Mutating a helical minibinder against a GPW/gp25 family protein

The target was a GPW/gp25 family protein from Kordiimonadales, possibly a single domain of it.

Target sequence: MVTLEEDIVQSLIILLGTTPGERPMRPDYGCDLHRYLFEELDDSLCRYLRNLIQIAINRYEPRIDLNSVEYRADTAIGLIEFDIVYSVRTTSKVGNIVYPLYLEGGQPA

Starting binder sequence: HSIRERLENLREAKRELLPAFRRIQRALGRLDPEASRRAHEEMKRLFRKYGINSREEKREAMEVLIEMARENQ

The two are predicted to dock like this:
Amino acid sequence: MVTLEEDIVQSLIILLGTTPGERPMRPDYGCDLHRYLFEELDDSLCRYLRNLIQIAINRYEPRIDLNSVEYRADTAIGLIEFDIVYSVRTTSKVGNIVYPLYLEGGQPA
Amino acid sequence: HSIRERLENLREAKRELLPAFRRIQRALGRLDPEASRRAHEEMKRLFRKYGINSREEKREAMEVLIEMARENQ
């Protein structure tokens, strides 16, 4: 049995890992992050992906208030990490997850 | 500009690329960054193997893979 806080984390991971259209009954459920996995990582892409994450969470995780989505990017290895901070509406507890994506960047080191 | 060659390469590549894409999806669903990194590198290797090298070719390949993943819940 999972706690409310654990269930919310799992729901966020599922949401962010689901491609829109993958769920026939809910065709706009998800977050279109996979389309960009082989795009070159730059600041405008980071901001665009952050916005996609914000929109998806606000639309499909009603148990939280989304406080922030910040990111750190390492363009040399093509890694972006989203730090997602939220408050659980029923308990007022603050939670966070770090969601990592590897994209194209990864210049030879 | 051989669109036929590109489509043929994507068709032959699907047998390897779709499982590699699904490994990325599973690793992200577990928040497993090392598995994600490994699956991403494998997919880069397969893109090179099948001559999917330009930005445009990779975009087309990703569109096809996403569509295939939708069909296979």

All structures here were computed, and every effect on binding was inferred from those predicted complexes rather than measured.

We begin in the binder's first helix, with Phe21 to Ala. The modelled interaction got weaker, so the starting design remained the incumbent. The phenylalanine had rested against the target's His34, whereas alanine made no lasting contact with the target. The binder's Leu28 picked up a contact with that histidine, but this apparently could not replace a broad aromatic ring.

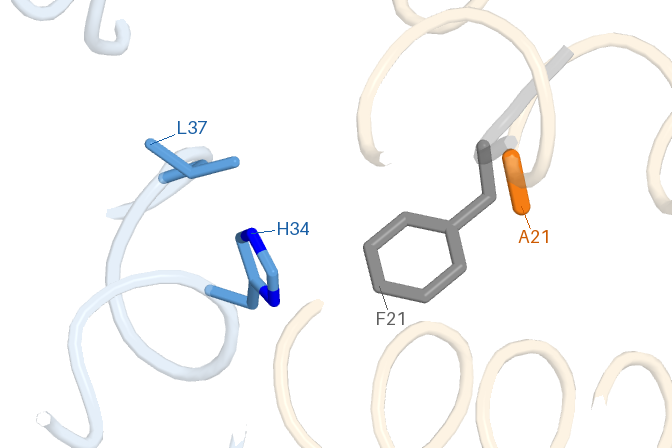
Phe21 to Ala near the target's His34 and Leu37, with the old side chain in gray, the new one in orange and target residues in blue. These views use one predicted model apiece and draw its polar contacts as dashes; the text goes by what most predictions agree on, which may be fewer bonds.

One turn along that helix came Gln25 to Met, which left the modelled interaction about the same and was not kept. Glutamine and methionine both lay against the target's His34. They have similar reach, so this contact may have depended more on covering the histidine than on having a polar tip.

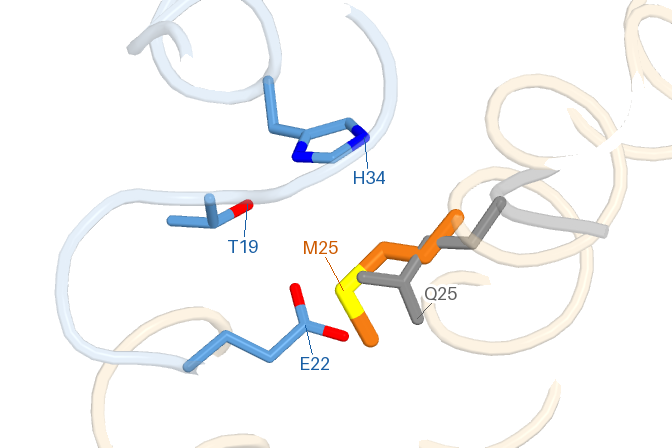
Gln25 to Met, shown with the target's Thr19, Glu22 and His34.

The next step, Arg59 to Tyr in the third helix, made no real difference to the modelled interaction, and the incumbent stayed. Arginine had formed a salt bridge with the target's Glu39, while tyrosine leaned on the target's Arg35 and Tyr36. Meanwhile the binder's Arg55 switched from the target's Glu40 to Glu39, and the binder's Glu63 paired with the target's Arg35. These new pairings may have offset the loss.

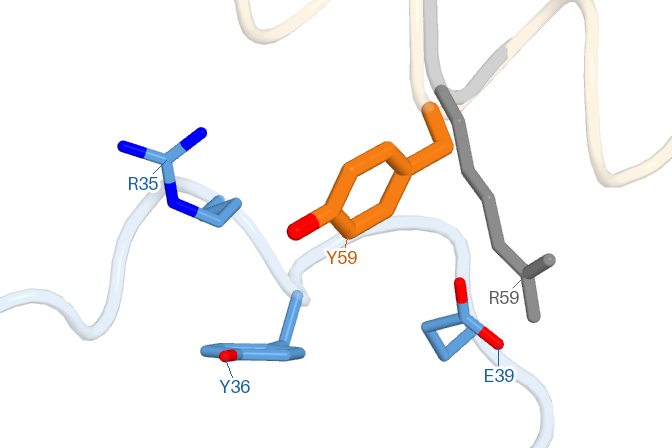
Arg59 to Tyr, with Arg35, Tyr36 and Glu39 of the target.

With Met43 to Ile, in the second helix, the modelled interaction held level, and the mutation was set aside. Both side chains touched the target's Phe38. A branched hydrophobic residue seemed to serve that ring about as well as a flexible, unbranched one.

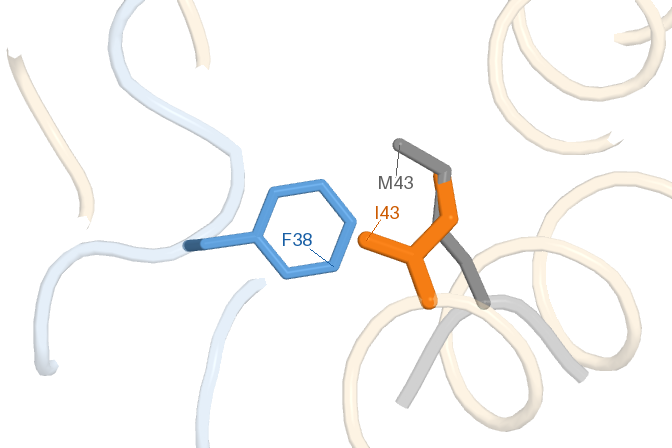
Met43 to Ile beside the target's Phe38.

Arg30 to His, in the first helix, left the modelled interaction essentially unchanged, so the arginine stayed. Either residue only grazed the target's Ile13. With so little contact, the size and charge of this side chain probably mattered little to the target.

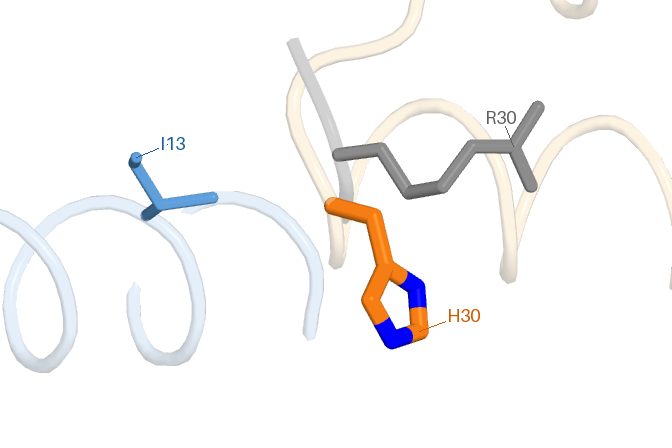
Arg30 to His near the target's Ile13.

Then came Ile24 to Phe, in the same helix. It weakened the modelled interaction and was dropped. Isoleucine had sat against the target's Leu37 and Phe38. Phenylalanine kept Leu37 and reached the target's His34, but no longer touched Phe38. Both residues are hydrophobic, so shape was the likelier problem: a large, flat ring may have fitted less well than a compact branch.

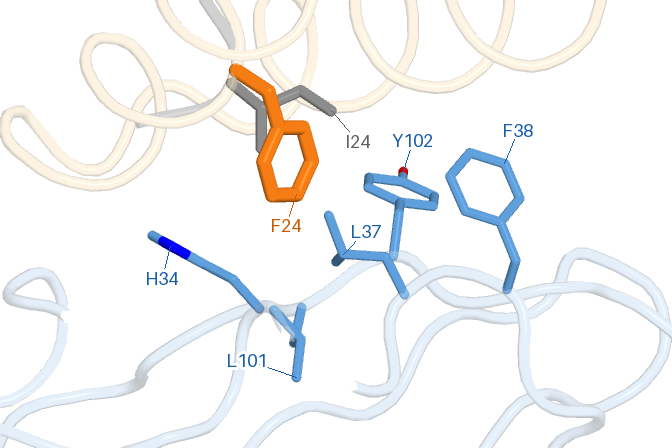
Ile24 to Phe among the target's His34, Leu37, Phe38, Leu101 and Tyr102.

After Arg55 to Thr, in the third helix, the modelled interaction was much as before, and the starting design kept its place. The salt bridge to the target's Glu40 disappeared, and the short threonine only brushed the target's Glu39. That bridge seems to have been worth little, as is common when charges can be satisfied by water instead.

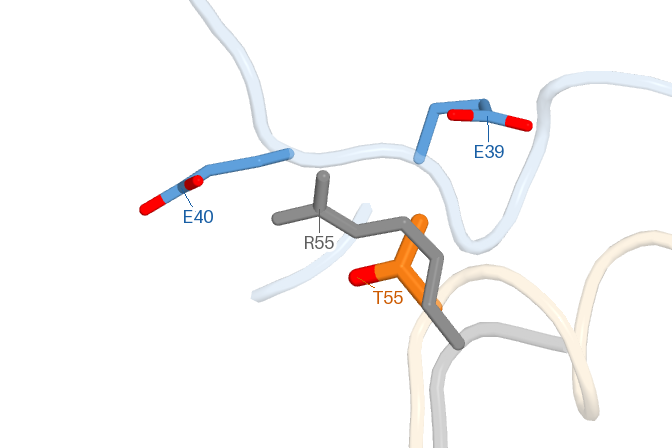
Arg55 to Thr, with the target's Glu39 and Glu40.

Back in the second helix, the next mutation was Lys44 to Arg. The modelled interaction got stronger, and this design became the incumbent. Lysine had lain against the target's Phe38, whereas arginine formed a salt bridge with the target's Glu104. The charge was the same, but arginine reaches slightly farther and its flat guanidinium group pairs well with a carboxylate. That plausibly explains the gain, which came even though the binder's Ile24 lost touch with Phe38 and its Arg55 let go of the target's Glu40.

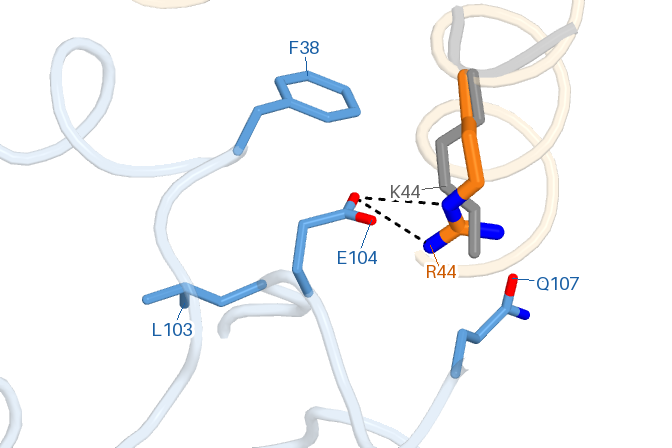
Lys44 to Arg, shown with the target's Phe38, Leu103, Glu104 and Gln107.

On that background, Phe47 to Val, a turn farther along, made the modelled interaction far weaker and was discarded. The phenylalanine had met the target's Phe38, ring against ring. With valine the complex could not be predicted with confidence, so there are no reliable new contacts to compare. The smaller residue may have left a gap beside Phe38, or it may have unsettled the binder's own helices.

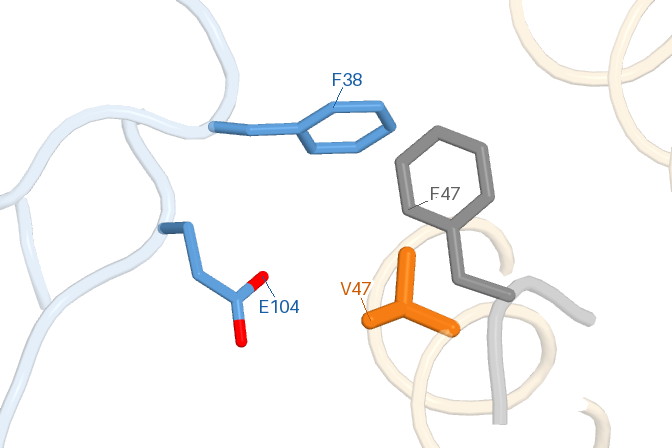
Phe47 to Val, with the target's Phe38 and Glu104.

Arg55 to Tyr returned to the third helix and brought no appreciable change in the modelled interaction, so it was not adopted. In this incumbent, Arg55 paired with the target's Glu39. Tyrosine gave up the salt bridge and lay across the target's Glu39, Glu40 and Glu104. Together with the threonine result, this suggested a permissive position where neither charge nor bulk was decisive.

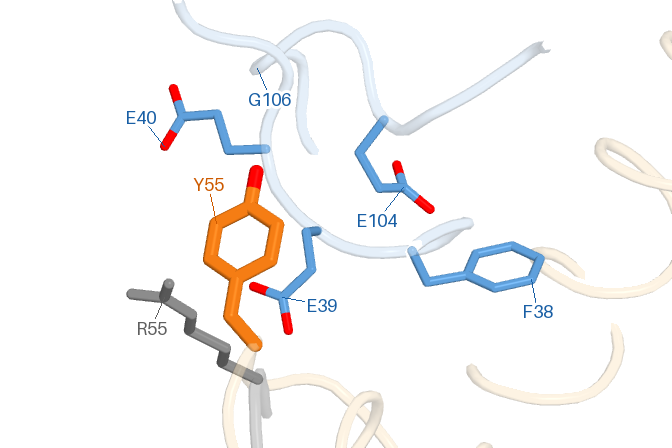
Arg55 to Tyr among the target's Phe38, Glu39, Glu40, Glu104 and Gly106.

The binder's Arg37 to Tyr, in the second helix, gave a weaker modelled interaction, and the incumbent stood. Old and new side chains both touched the target's Tyr102, so the local contact does not explain the result. Elsewhere, the binder's Arg44 lost its bridge to the target's Glu104, and the binder's Ser36 came away from Tyr102. The stiff ring may have shifted how the helix sat on the target.

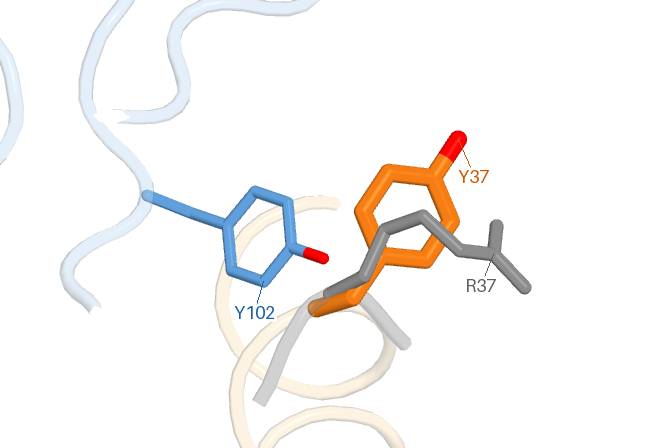
The binder's Arg37 to Tyr beside the target's Tyr102.

At the end of the first helix, Gly29 to Ala neither strengthened nor weakened the modelled interaction noticeably, and it was left behind. Alanine generally suits a helix better than glycine, but both were only just in reach of the target's Ile13, so the extra methyl group added little to the interface.

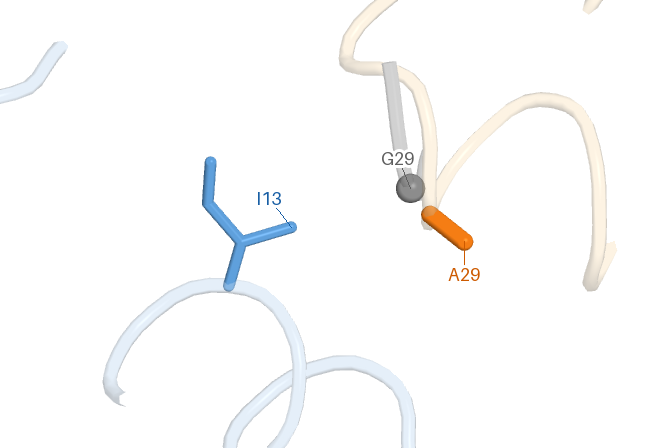
Gly29 to Ala near the target's Ile13.

The following step changed Arg44 to His. The modelled interaction weakened, and arginine was retained. Histidine still touched the target's Glu104, but a hydrogen bond replaced the salt bridge. Histidine is shorter and mostly uncharged at neutral pH, which would make it a poorer partner for glutamate. Since lysine had also done less well than arginine, the advantage seemed to lie in a positive charge with the geometry to meet Glu104.

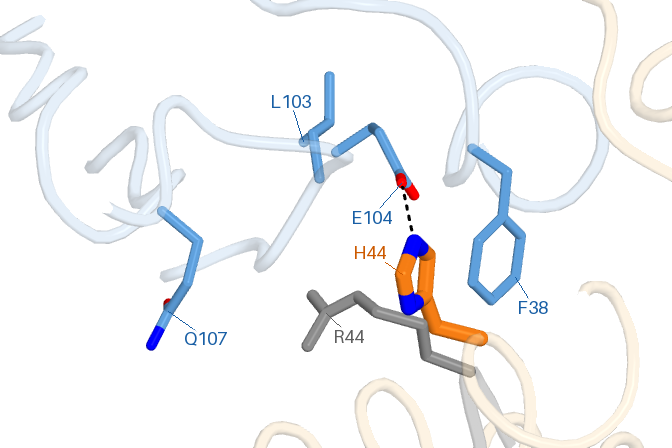
Arg44 to His, with Phe38, Leu103, Glu104 and Gln107 of the target.

Next was Pro33 to Lys, at the start of the second helix. The modelled interaction became far stronger, and the new incumbent carried both Lys33 and Arg44. Proline had touched only the target's Pro100. Lysine kept that contact, extended to the target's Leu79 and Tyr102, and formed a salt bridge with the target's Glu81, all on the target's strands. The likely explanation uses both parts of lysine: a hydrocarbon stem to cover nonpolar surface, and a charged tip to meet an acid beyond proline's reach.

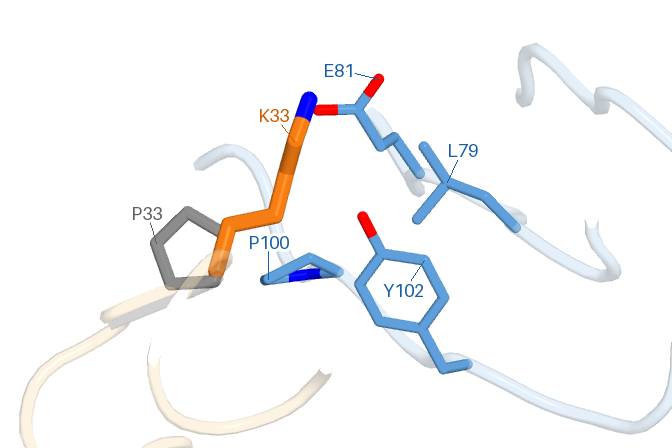
Pro33 to Lys, shown with the target's Leu79, Glu81, Pro100 and Tyr102.

Against this incumbent, Glu63 to Asp in the third helix left the modelled interaction about level and was not carried forward. Both acids formed a salt bridge with the target's Arg35. A long, flexible arginine could presumably accommodate a partner shorter by one carbon.

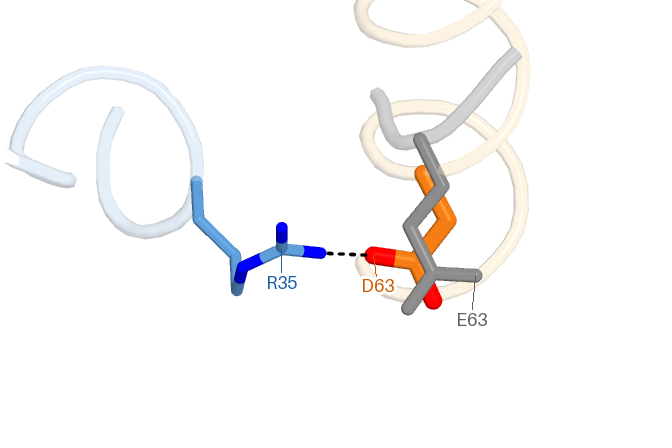
Glu63 to Asp beside the target's Arg35.

When the binder's His40 was changed to Met, in the middle of the second helix, the modelled interaction got weaker, so histidine stayed. It had hydrogen-bonded to the backbone of the target's Leu37 and Tyr102 while nestling against the target's Phe38, Tyr102 and Leu103. Methionine touched all of these residues but made neither hydrogen bond. Filling the space was apparently not enough, probably because covered backbone groups still need polar partners.

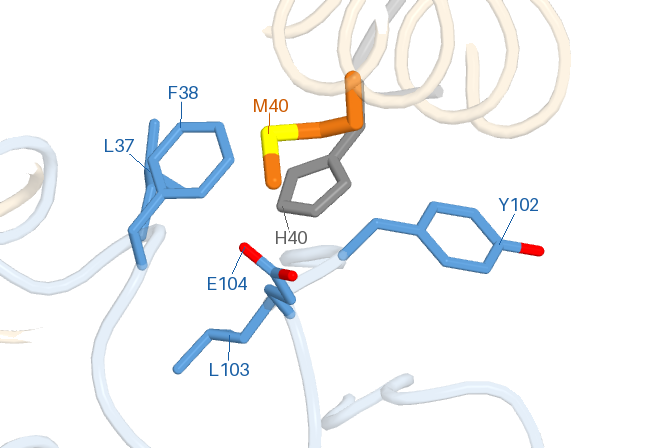
The binder's His40 to Met among the target's Leu37, Phe38, Tyr102, Leu103 and Glu104.

The binder's Arg37 to Gln had little effect on the modelled interaction and was not taken up. Glutamine lay against the target's Tyr102 as arginine had. Positive charge therefore seemed dispensable here, and the earlier loss with tyrosine more likely reflected a bulky ring in place of a flexible chain.

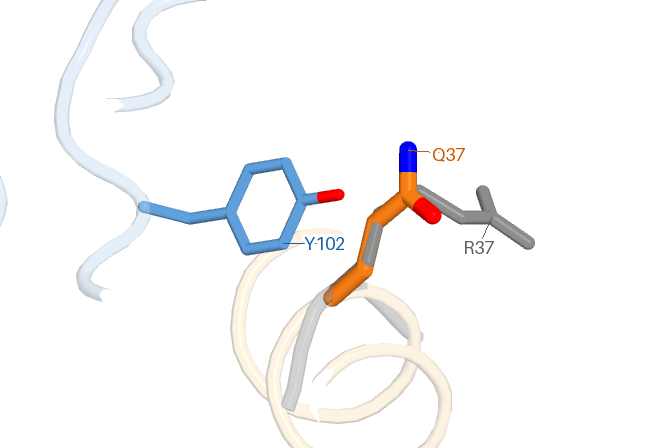
The binder's Arg37 to Gln next to the target's Tyr102.

Arg70 to Ala, near the end of the third helix, left the modelled interaction roughly where it was, and the incumbent was unchanged. Arginine had hydrogen-bonded to the backbone of the target's Pro20 and rested on the target's Gly21 and Glu22, while alanine scarcely touched this loop. Those contacts apparently contributed little, perhaps because they lay at the edge of the interface.

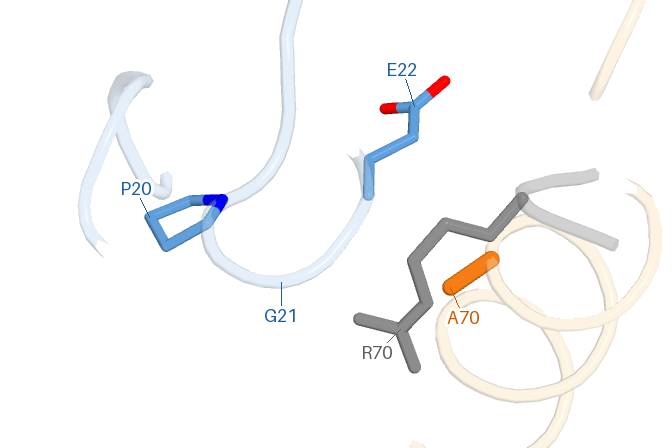
Arg70 to Ala, with the target's Pro20, Gly21 and Glu22.

The best design overall thus carried Lys44 to Arg and Pro33 to Lys. Its interface was predicted with confidence, and its modelled interaction was far stronger than that of the starting design.

Final binder sequence: HSIRERLENLREAKRELLPAFRRIQRALGRLDKEASRRAHEEMRRLFRKYGINSREEKREAMEVLIEMARENQ

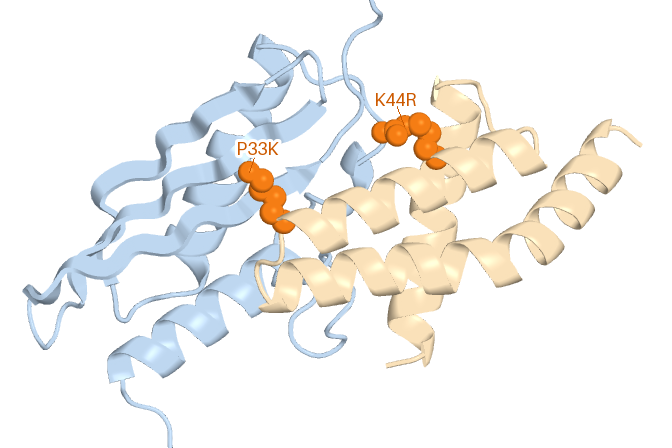
The whole final complex, with the target in pale blue, the binder in pale orange and the side chains that differ from the start as orange spheres.

So what did this target want from a binder? The predictions favored hydrophobic cover over its His34, Leu37 and Phe38. On the binder, that meant large aromatic rings at positions 21 and 47 and a compact, branched residue at 24, with methionine or isoleucine equally acceptable at 43. At binder position 40, they favored histidine, which could both fill the space and hydrogen-bond to the target's backbone.

They also favored long, positive side chains at particular places. Lysine at binder position 33, lying along the target's strands and reaching its Glu81, gave the largest predicted gain. Arginine at 44, paired with the target's Glu104, did better than lysine or histidine. Other polar contacts mattered less: binder positions 55, 59 and 70 each tolerated losing theirs, and either acid served at 63. Positions 25, 29 and 30 were indifferent to the substitutions tried.

The changes to avoid, according to the predictions, were shrinking the binder's Phe21 or Phe47, putting aromatic rings at its positions 24 or 37, and giving up the polar pairings of its His40 or Arg44.